# Minibinder design against a putative ATP-dependent zinc protease domain-containing protein from Bacteroidota

Target sequence: MKKKKAKIIIGSTDVVDLPELELENIPCKIDTGAYTSALHCTRVRIIEKDDQTYLSFRLYDPKFGIHNKKEYRFKDFKEKRVRSSNGEVDYRYTITTTVVLFDQKIKTAFTLSFREKMKYPILLGKRLLKNHFIVDVSQDDLNLKQKNKK

Starting binder: MSELDRLVARLLRRRFGIRIRRPRRARVRLPRNRILEVYRSGNQVFLDVKEKPPGAKSVEDWNKIFDFDLSVTKDSLEFDGEDSEEALRRALR

Here is the predicted structure of the unmutated complex.
């Protein structure tokens, strides 16, 4: 008999941890209009070394409290060719990593994206939210408040 | 080669004397056993100055001593964040 797990209430904005990327208390927006979560980054490229292929990227953005200039390398990633509206071929990269929200560890996909004027470095999509959360748009920072009660 | 690639190559040449054919990924020799790596992703242009450590067998093992992030805005290159044109010119010398 399958036990139905109660969903956690999450607001419209919050903070999130991505421990494998050394990110803690990073601002995020809950984006029910997107299926796959997004992670703002720069310097995205493919690196070939020792017969291995890596996706390399940087998360540095002092606006959001990310001060290290480390270039992370992921062996497991997805690459997808996409056509832009002007006919130019672009590449979209997706990694999978662990998110911590409300003391829940959830492994989910993140599309790596760059935007010049981003308000939130992390957007949390329906893939993450499904079966875990109910969104209450009237609230914010529910995870942050829970973390501060410790 | 896209129109954006041609624009970037032209802007790098005009403004910094950097002569490359493919700004998506290019390498240029610099004095004192260094190289400049240039790569582009979307409207962003990245410049890495690397020097060869003793015994390095590939450029991926070279030490990155400076990096610079630029963006293409309309028909101009703009430095991102705290990077400066003077610092780049000094690094290229």
């Amino acid at each position: 008999m399958k036990k139905k797990k109660a969903k956690i209430i999450i607001g419209s904005t919050d903070v999130v941890d991505l421990p494998e990327l050394e990110l803690e208390n990073i601002p995020c927006k809950i984006d029910t209009g997107a299926y796959t979560s997004a992670l703002h980054c720069t310097r995205v490229r493919i690196i070939e070394k020792d017969d291995q292929t890596y996706l390399s990227f940087r998360l540095y953005d002092p606006k959001f409290g990310i001060h290290n200039k480390k270039e992370y390398r992921f062996k497991d990633f997805k690459e997808k060719r996409v056509r832009s509206s002007n006919g130019e071929v672009d590449y979209r990269y997706t990694i999978t990593t662990t998110v911590v929200l409300f003391d829940q560890k959830i492994k989910t996909a993140f599309t790596l994206s760059f935007r010049e004027k981003m308000k939130y470095p992390i957007l949390l999509g329906k893939r993450l939210l499904k079966n875990h959360f109910i969104v209450d748009v009237s609230q914010d920072d529910l995870n942050l408040k829970q973390k501060n009660k410790k | 080669m896209s129109e954006l690639d041609r624009l970037v190559a032209r802007l790098l040449r005009r403004r910094f004397g950097i002569r490359i054919r493919r700004p998506r990924r290019a390498r240029v020799r610099l004095p004192r056993n260094r190289i400049l790596e240039v790569y582009r992703s979307g409207n962003q242009v990245f410049l890495d100055v690397k020097e060869k450590p003793p015994g390095a067998k590939s450029v991926e093992d070279w030490n990155k001593i400076f990096d610079f992030d630029l963006s293409v805005t309309k028909d101009s290159l703009e430095f991102d964040g705290e990077d400066s044109e003077e610092a780049l010119r000094r690094a290229l010398r």

All structures and outcomes here were computed predictions, not laboratory measurements.

## Round 1: Y39D+Q44M

Predicted binding after Y39D+Q44M was weaker, so the starting design remained the baseline. On the binder's second strand, Y39 had lain against target R43 and R45 and hydrogen-bonded to R43, whereas D39 made no lasting contact. M44, on the third strand, touched target F114 as Q44 had. Losing the ring was the likelier cause, though the edits were not separated.

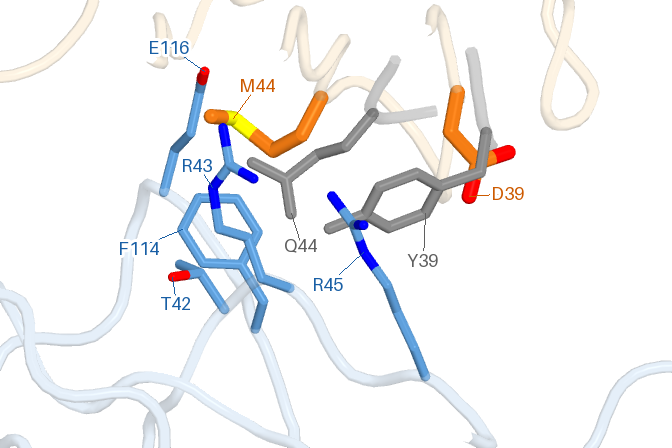
Y39D+Q44M near target R43, R45 and F114, with old side chains in gray, new ones in orange and target residues in blue. Dashes in these pictures mark polar contacts in a single prediction; the text counts only contacts that most of the models share.

## Round 2: L4K

The L4K variant was predicted to bind about equally well and was not kept. L4, in the binder's first helix, had only grazed target E88. Despite its opposite charge, lysine formed no stable contact with that glutamate.

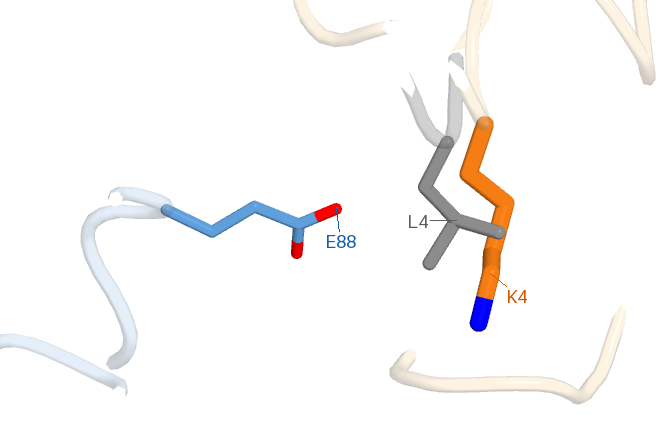
L4K beside target E88.

## Round 3: G42E

Once G42E was made, the modelled interaction stayed about as strong, and the baseline stood. This binder loop position went from no regular contact to brushing target F114. Elsewhere, binder L4 gained a backbone hydrogen bond to target E88, while binder D67 lost its salt bridge to target R43.

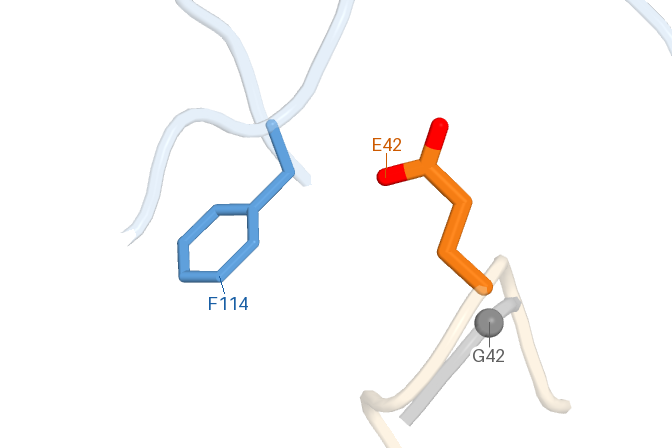
G42E beside target F114.

## Round 4: Y39F

With Y39F in place, the binder was predicted to bind better, and this became the baseline. Phenylalanine gave up the hydrogen bond to target R43 but still rested on R43 and R45, suggesting that the ring mattered more than the hydroxyl. Flat rings suit arginine's long chain and planar charged tip. Binder R24 also gained a hydrogen bond to the backbone of target V89.

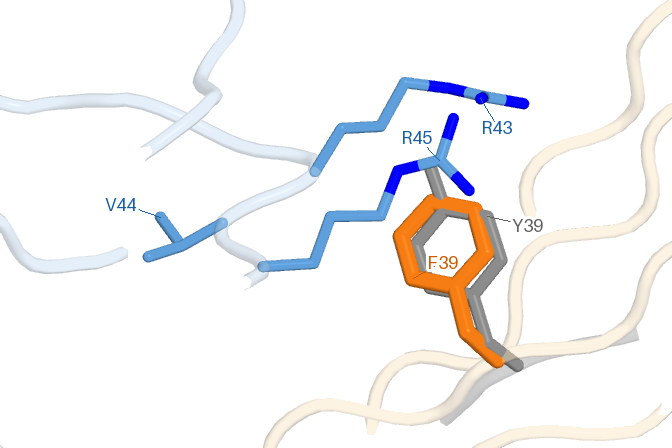
Y39F with target R43, V44 and R45.

## Round 5: F39A+F46L

Relative to the baseline, F39A+F46L disfavored complex formation in the prediction and was dropped. Alanine lost target R43 and scarcely reached R45, while L46, on the binder's third strand, still contacted R43. Binder E37 also lost its salt bridge to target R45. Removing aromatic cover from these arginines probably hurt, but either edit could have been responsible.

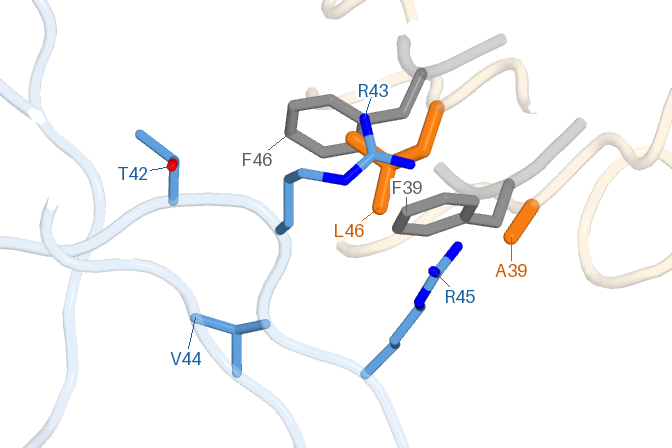
F39A+F46L with target T42, R43, V44 and R45.

## Round 6: D48E+D61L

The predicted grip of the D48E+D61L variant loosened sharply, and it was rejected. D48, on the binder's third strand, had formed salt bridges with target R43 and R45, and D61, in a loop, with target K49. The variant could not be placed reliably on the target, so its contacts were unknown. Lengthening one acid, removing the other, or both may have spoiled the charge pairing.

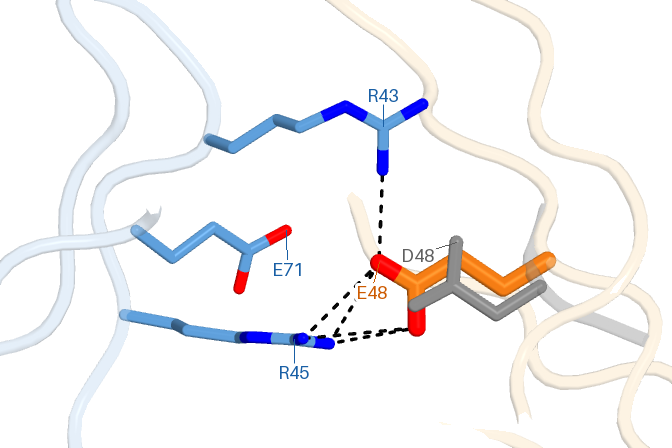
D48E with target R43, R45 and E71.

## Round 7: S41N

Computed binding after S41N was stronger, making it the new baseline. Serine, on the binder's second strand, had made only glancing contact with target V44. Asparagine settled against V44 and hydrogen-bonded to the backbone of target R43 and V44. Its longer reach and neutral amide probably suited this exposed main chain.

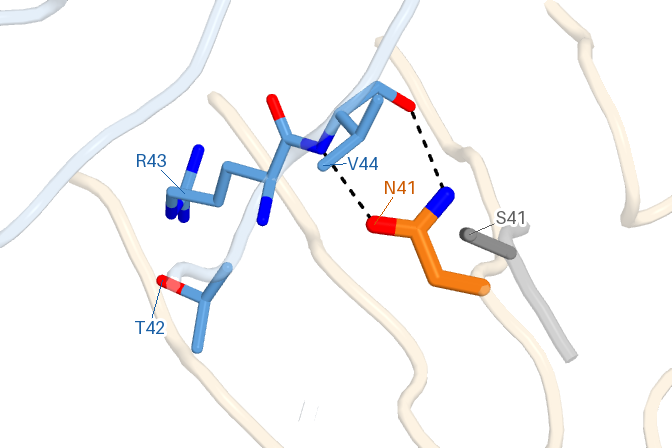
S41N with target T42, R43 and V44.

## Round 8: G42E+D67E

The G42E+D67E variant was predicted to bind far better, and both edits entered the baseline. Where glycine had offered nothing, E42 lay against target S113 and F114 and hydrogen-bonded to the F114 backbone. On the binder's fourth strand, E67 kept the contact with target R43 and the salt bridge to R58. It gave up D67's salt bridge to R43 but escaped its closeness to the like-charged target E71.

The binder also shifted, bringing its E3, R24 and R40 into new contacts with target E88, Y93 and D90, respectively. G42E alone had changed little on an earlier baseline, so the gain may have depended on D67E or on the combination.

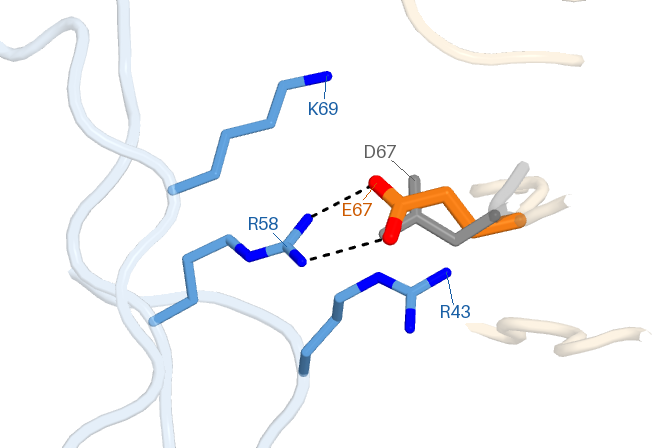
D67E with target R43, R58 and K69.

## Round 9: N41E

Once N41E was made, the predicted interaction was severely undermined, and N41 was retained. Both side chains rested on target V44, but the binder moved, losing its E3 contacts with target E88 and its R24 hydrogen bond to target Y93. New salt bridges elsewhere did not compensate. A charge beside hydrophobic valine was plausibly less welcome than a neutral amide.

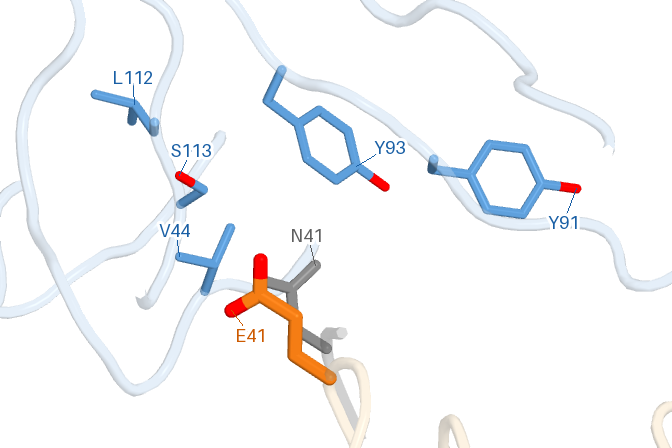
N41E with target V44, Y91, Y93, L112 and S113.

## Round 10: E67D

With E67D in place, the binder was expected to bind far worse, so E67 stayed. Aspartate still touched target R43 and paired with R58, but again sat near the negative target E71. The binder shifted, and its E3 left target E88. This reversal showed that D67E was important to the round 8 gain, perhaps because the longer chain reached R58 with less repulsion.

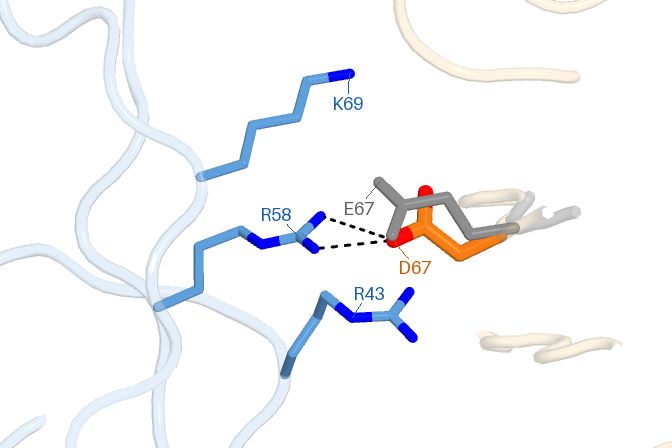
E67D with target R43, R58 and K69.

## Round 11: E3P

Against the baseline, E3P was predicted to disfavor complex formation and was set aside. In the binder's first helix, E3 had made a backbone hydrogen bond with target E88 despite their like charges. Proline touched target G87 and E88 but lost that bond, as might be expected of a residue with no backbone NH. Binder E42 also came away from target S113 and F114.

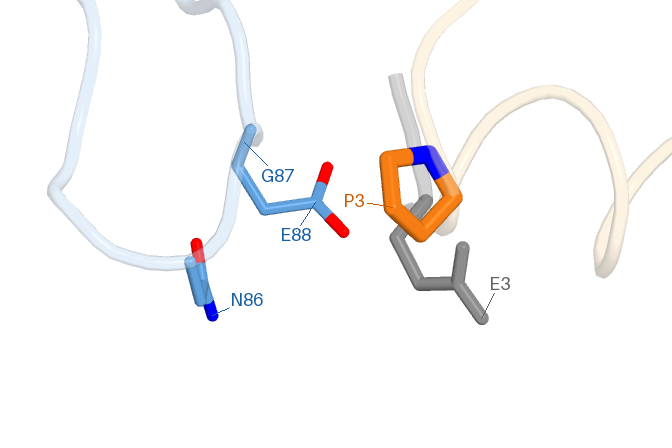
E3P with target N86, G87 and E88.

## Round 12: R24L

The modelled grip of the R24L variant loosened, and the baseline was unchanged. From a binder loop, R24 had leaned on target Y91 and hydrogen-bonded to Y93. Leucine held neither, probably because it lacked arginine's length and polar tip. Binder E42 lost target F114 as well.

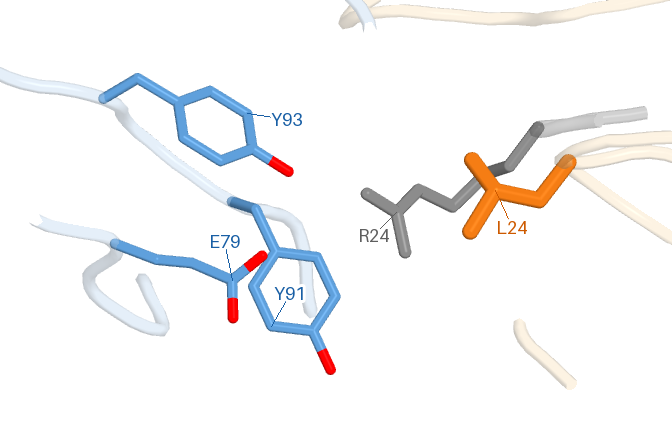
R24L with target E79, Y91 and Y93.

## Round 13: E60K+E67K

Predicted binding after E60K+E67K was much weaker, and neither edit was kept. Binder loop residue E60 had paired with target R45 and R73 and touched I47, while E67 had paired with target R58. No dependable binding position emerged for the variant. Lysines facing these arginines probably turned attraction into repulsion, though each edit's share was unknown.

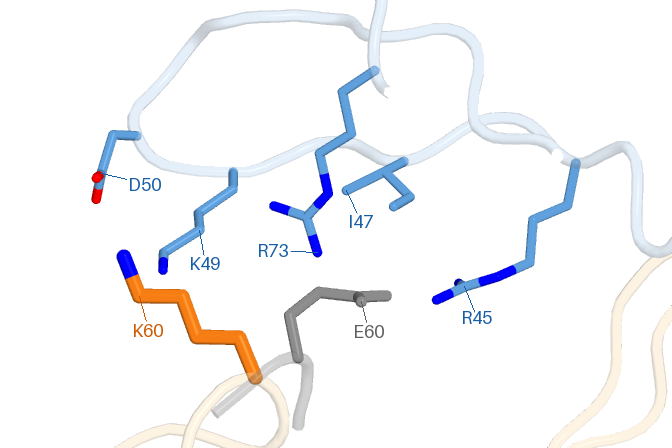
E60K, with the variant overlaid on the earlier design's pose, near target R45, I47, K49, D50 and R73.

## Round 14: E67R

The E67R variant was predicted to bind far worse and was discarded. Glutamate's contacts with target R43 and R58 gave way to a complex too uncertain to interpret. Here a single charge reversal was enough, consistent with position 67 needing an acid of the right length.

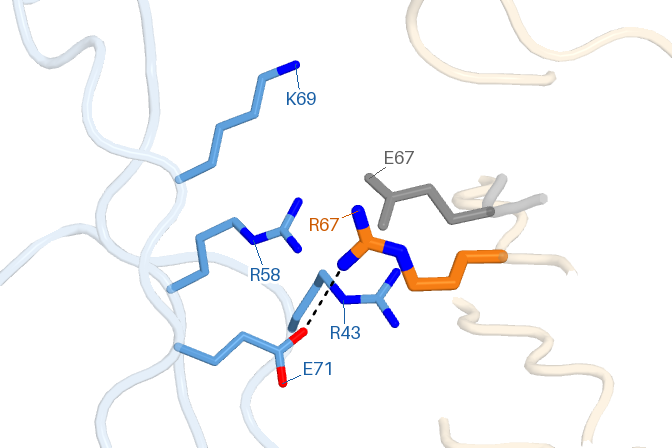
E67R with target R43, R58, K69 and E71.

## Round 15: Q44E

Once Q44E was made, the predicted interaction was essentially preserved, and the baseline kept Q44. Both side chains lay against target T42 and F114 and hydrogen-bonded to the backbone of target R43. Their similar shape seemed to matter more than charge.

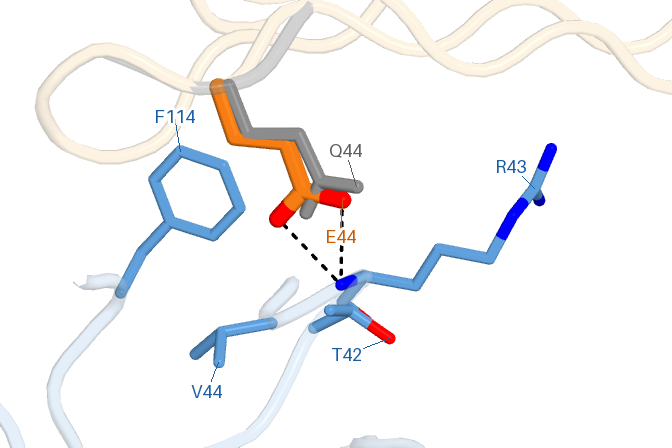
Q44E with target T42, R43, V44 and F114.

## Round 16: F39Q+D69F

With F39Q+D69F in place, predicted binding fell steeply, and the pair was rejected. Binder F39 had covered target R45, and D69, on the fourth strand, had formed a salt bridge with target R43. The variant's placement was unreliable. The missing ring, the missing acid or the added bulk at 69 could each have contributed.

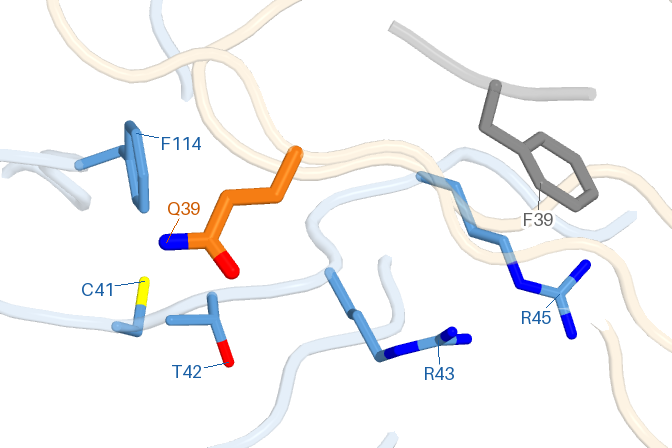
F39Q, with the variant overlaid on the earlier design's pose, near target C41, T42, R43, R45 and F114.

## Round 17: F46L

Compared with the baseline, F46L strongly disfavored the modelled complex and was not adopted. Binder F46 had spanned target R43 and R45, whereas leucine reached only R43. Binder K64 also ended up near the like-charged R45, and a new salt bridge from binder E67 to R43 did not make up the loss. The broad ring therefore seemed to supply more than hydrophobicity.

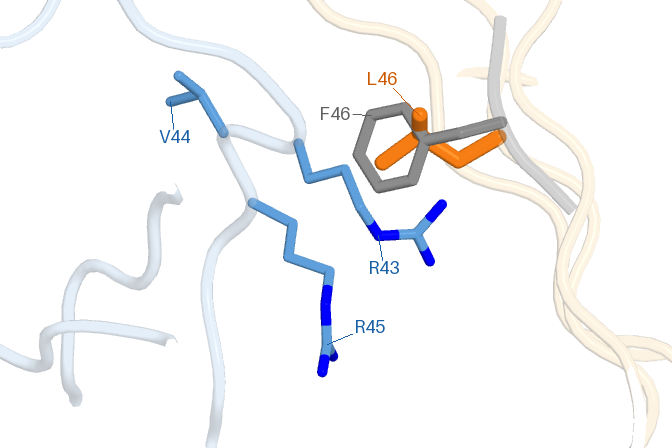
F46L with target R43, V44 and R45.

## Final design

The best design was the round 8 baseline, carrying Y39F+S41N+G42E+D67E. Its interface was modelled with confidence, and it was predicted to bind far better than the starting binder.

Final binder: MSELDRLVARLLRRRFGIRIRRPRRARVRLPRNRILEVFRNENQVFLDVKEKPPGAKSVEDWNKIFEFDLSVTKDSLEFDGEDSEEALRRALR

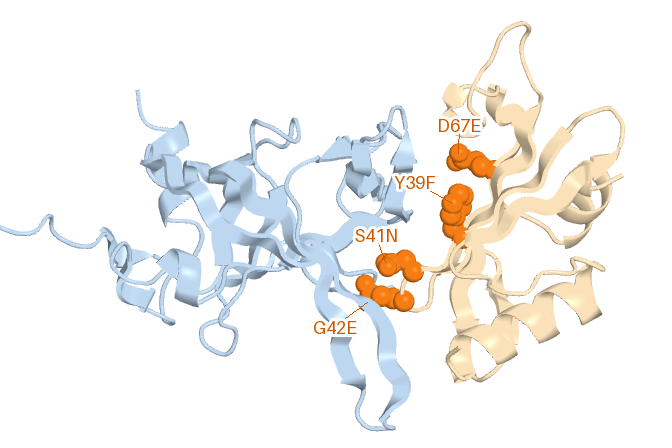
The whole final complex, with the target in pale blue, the binder in pale orange and side chains that differ from the start as orange spheres.

## What the target wants from a binder

The predictions favored aromatic rings and acids facing the target's basic patch around R43, R45 and R58. Phenylalanine was preferred at binder positions 39 and 46, and glutamate at 67, where both the shorter aspartate and the positive arginine fared much worse. Binder D48, E60, D61 and D69 supplied further salt bridges, although they were changed only in paired edits.

Nearby, the predictions favored neutral asparagine at binder position 41 against target V44, and accepted glutamine or glutamate at 44. Binder E42 reached target S113 and F114, but showed no benefit alone. At the edge, they favored binder R24 against target Y91 and Y93, and a backbone at position 3 able to hydrogen-bond to target E88.

The changes to avoid, by these predictions, were positive charges in place of the acids facing the basic patch, loss of either phenylalanine ring, glutamate at 41, leucine at 24 and proline at 3.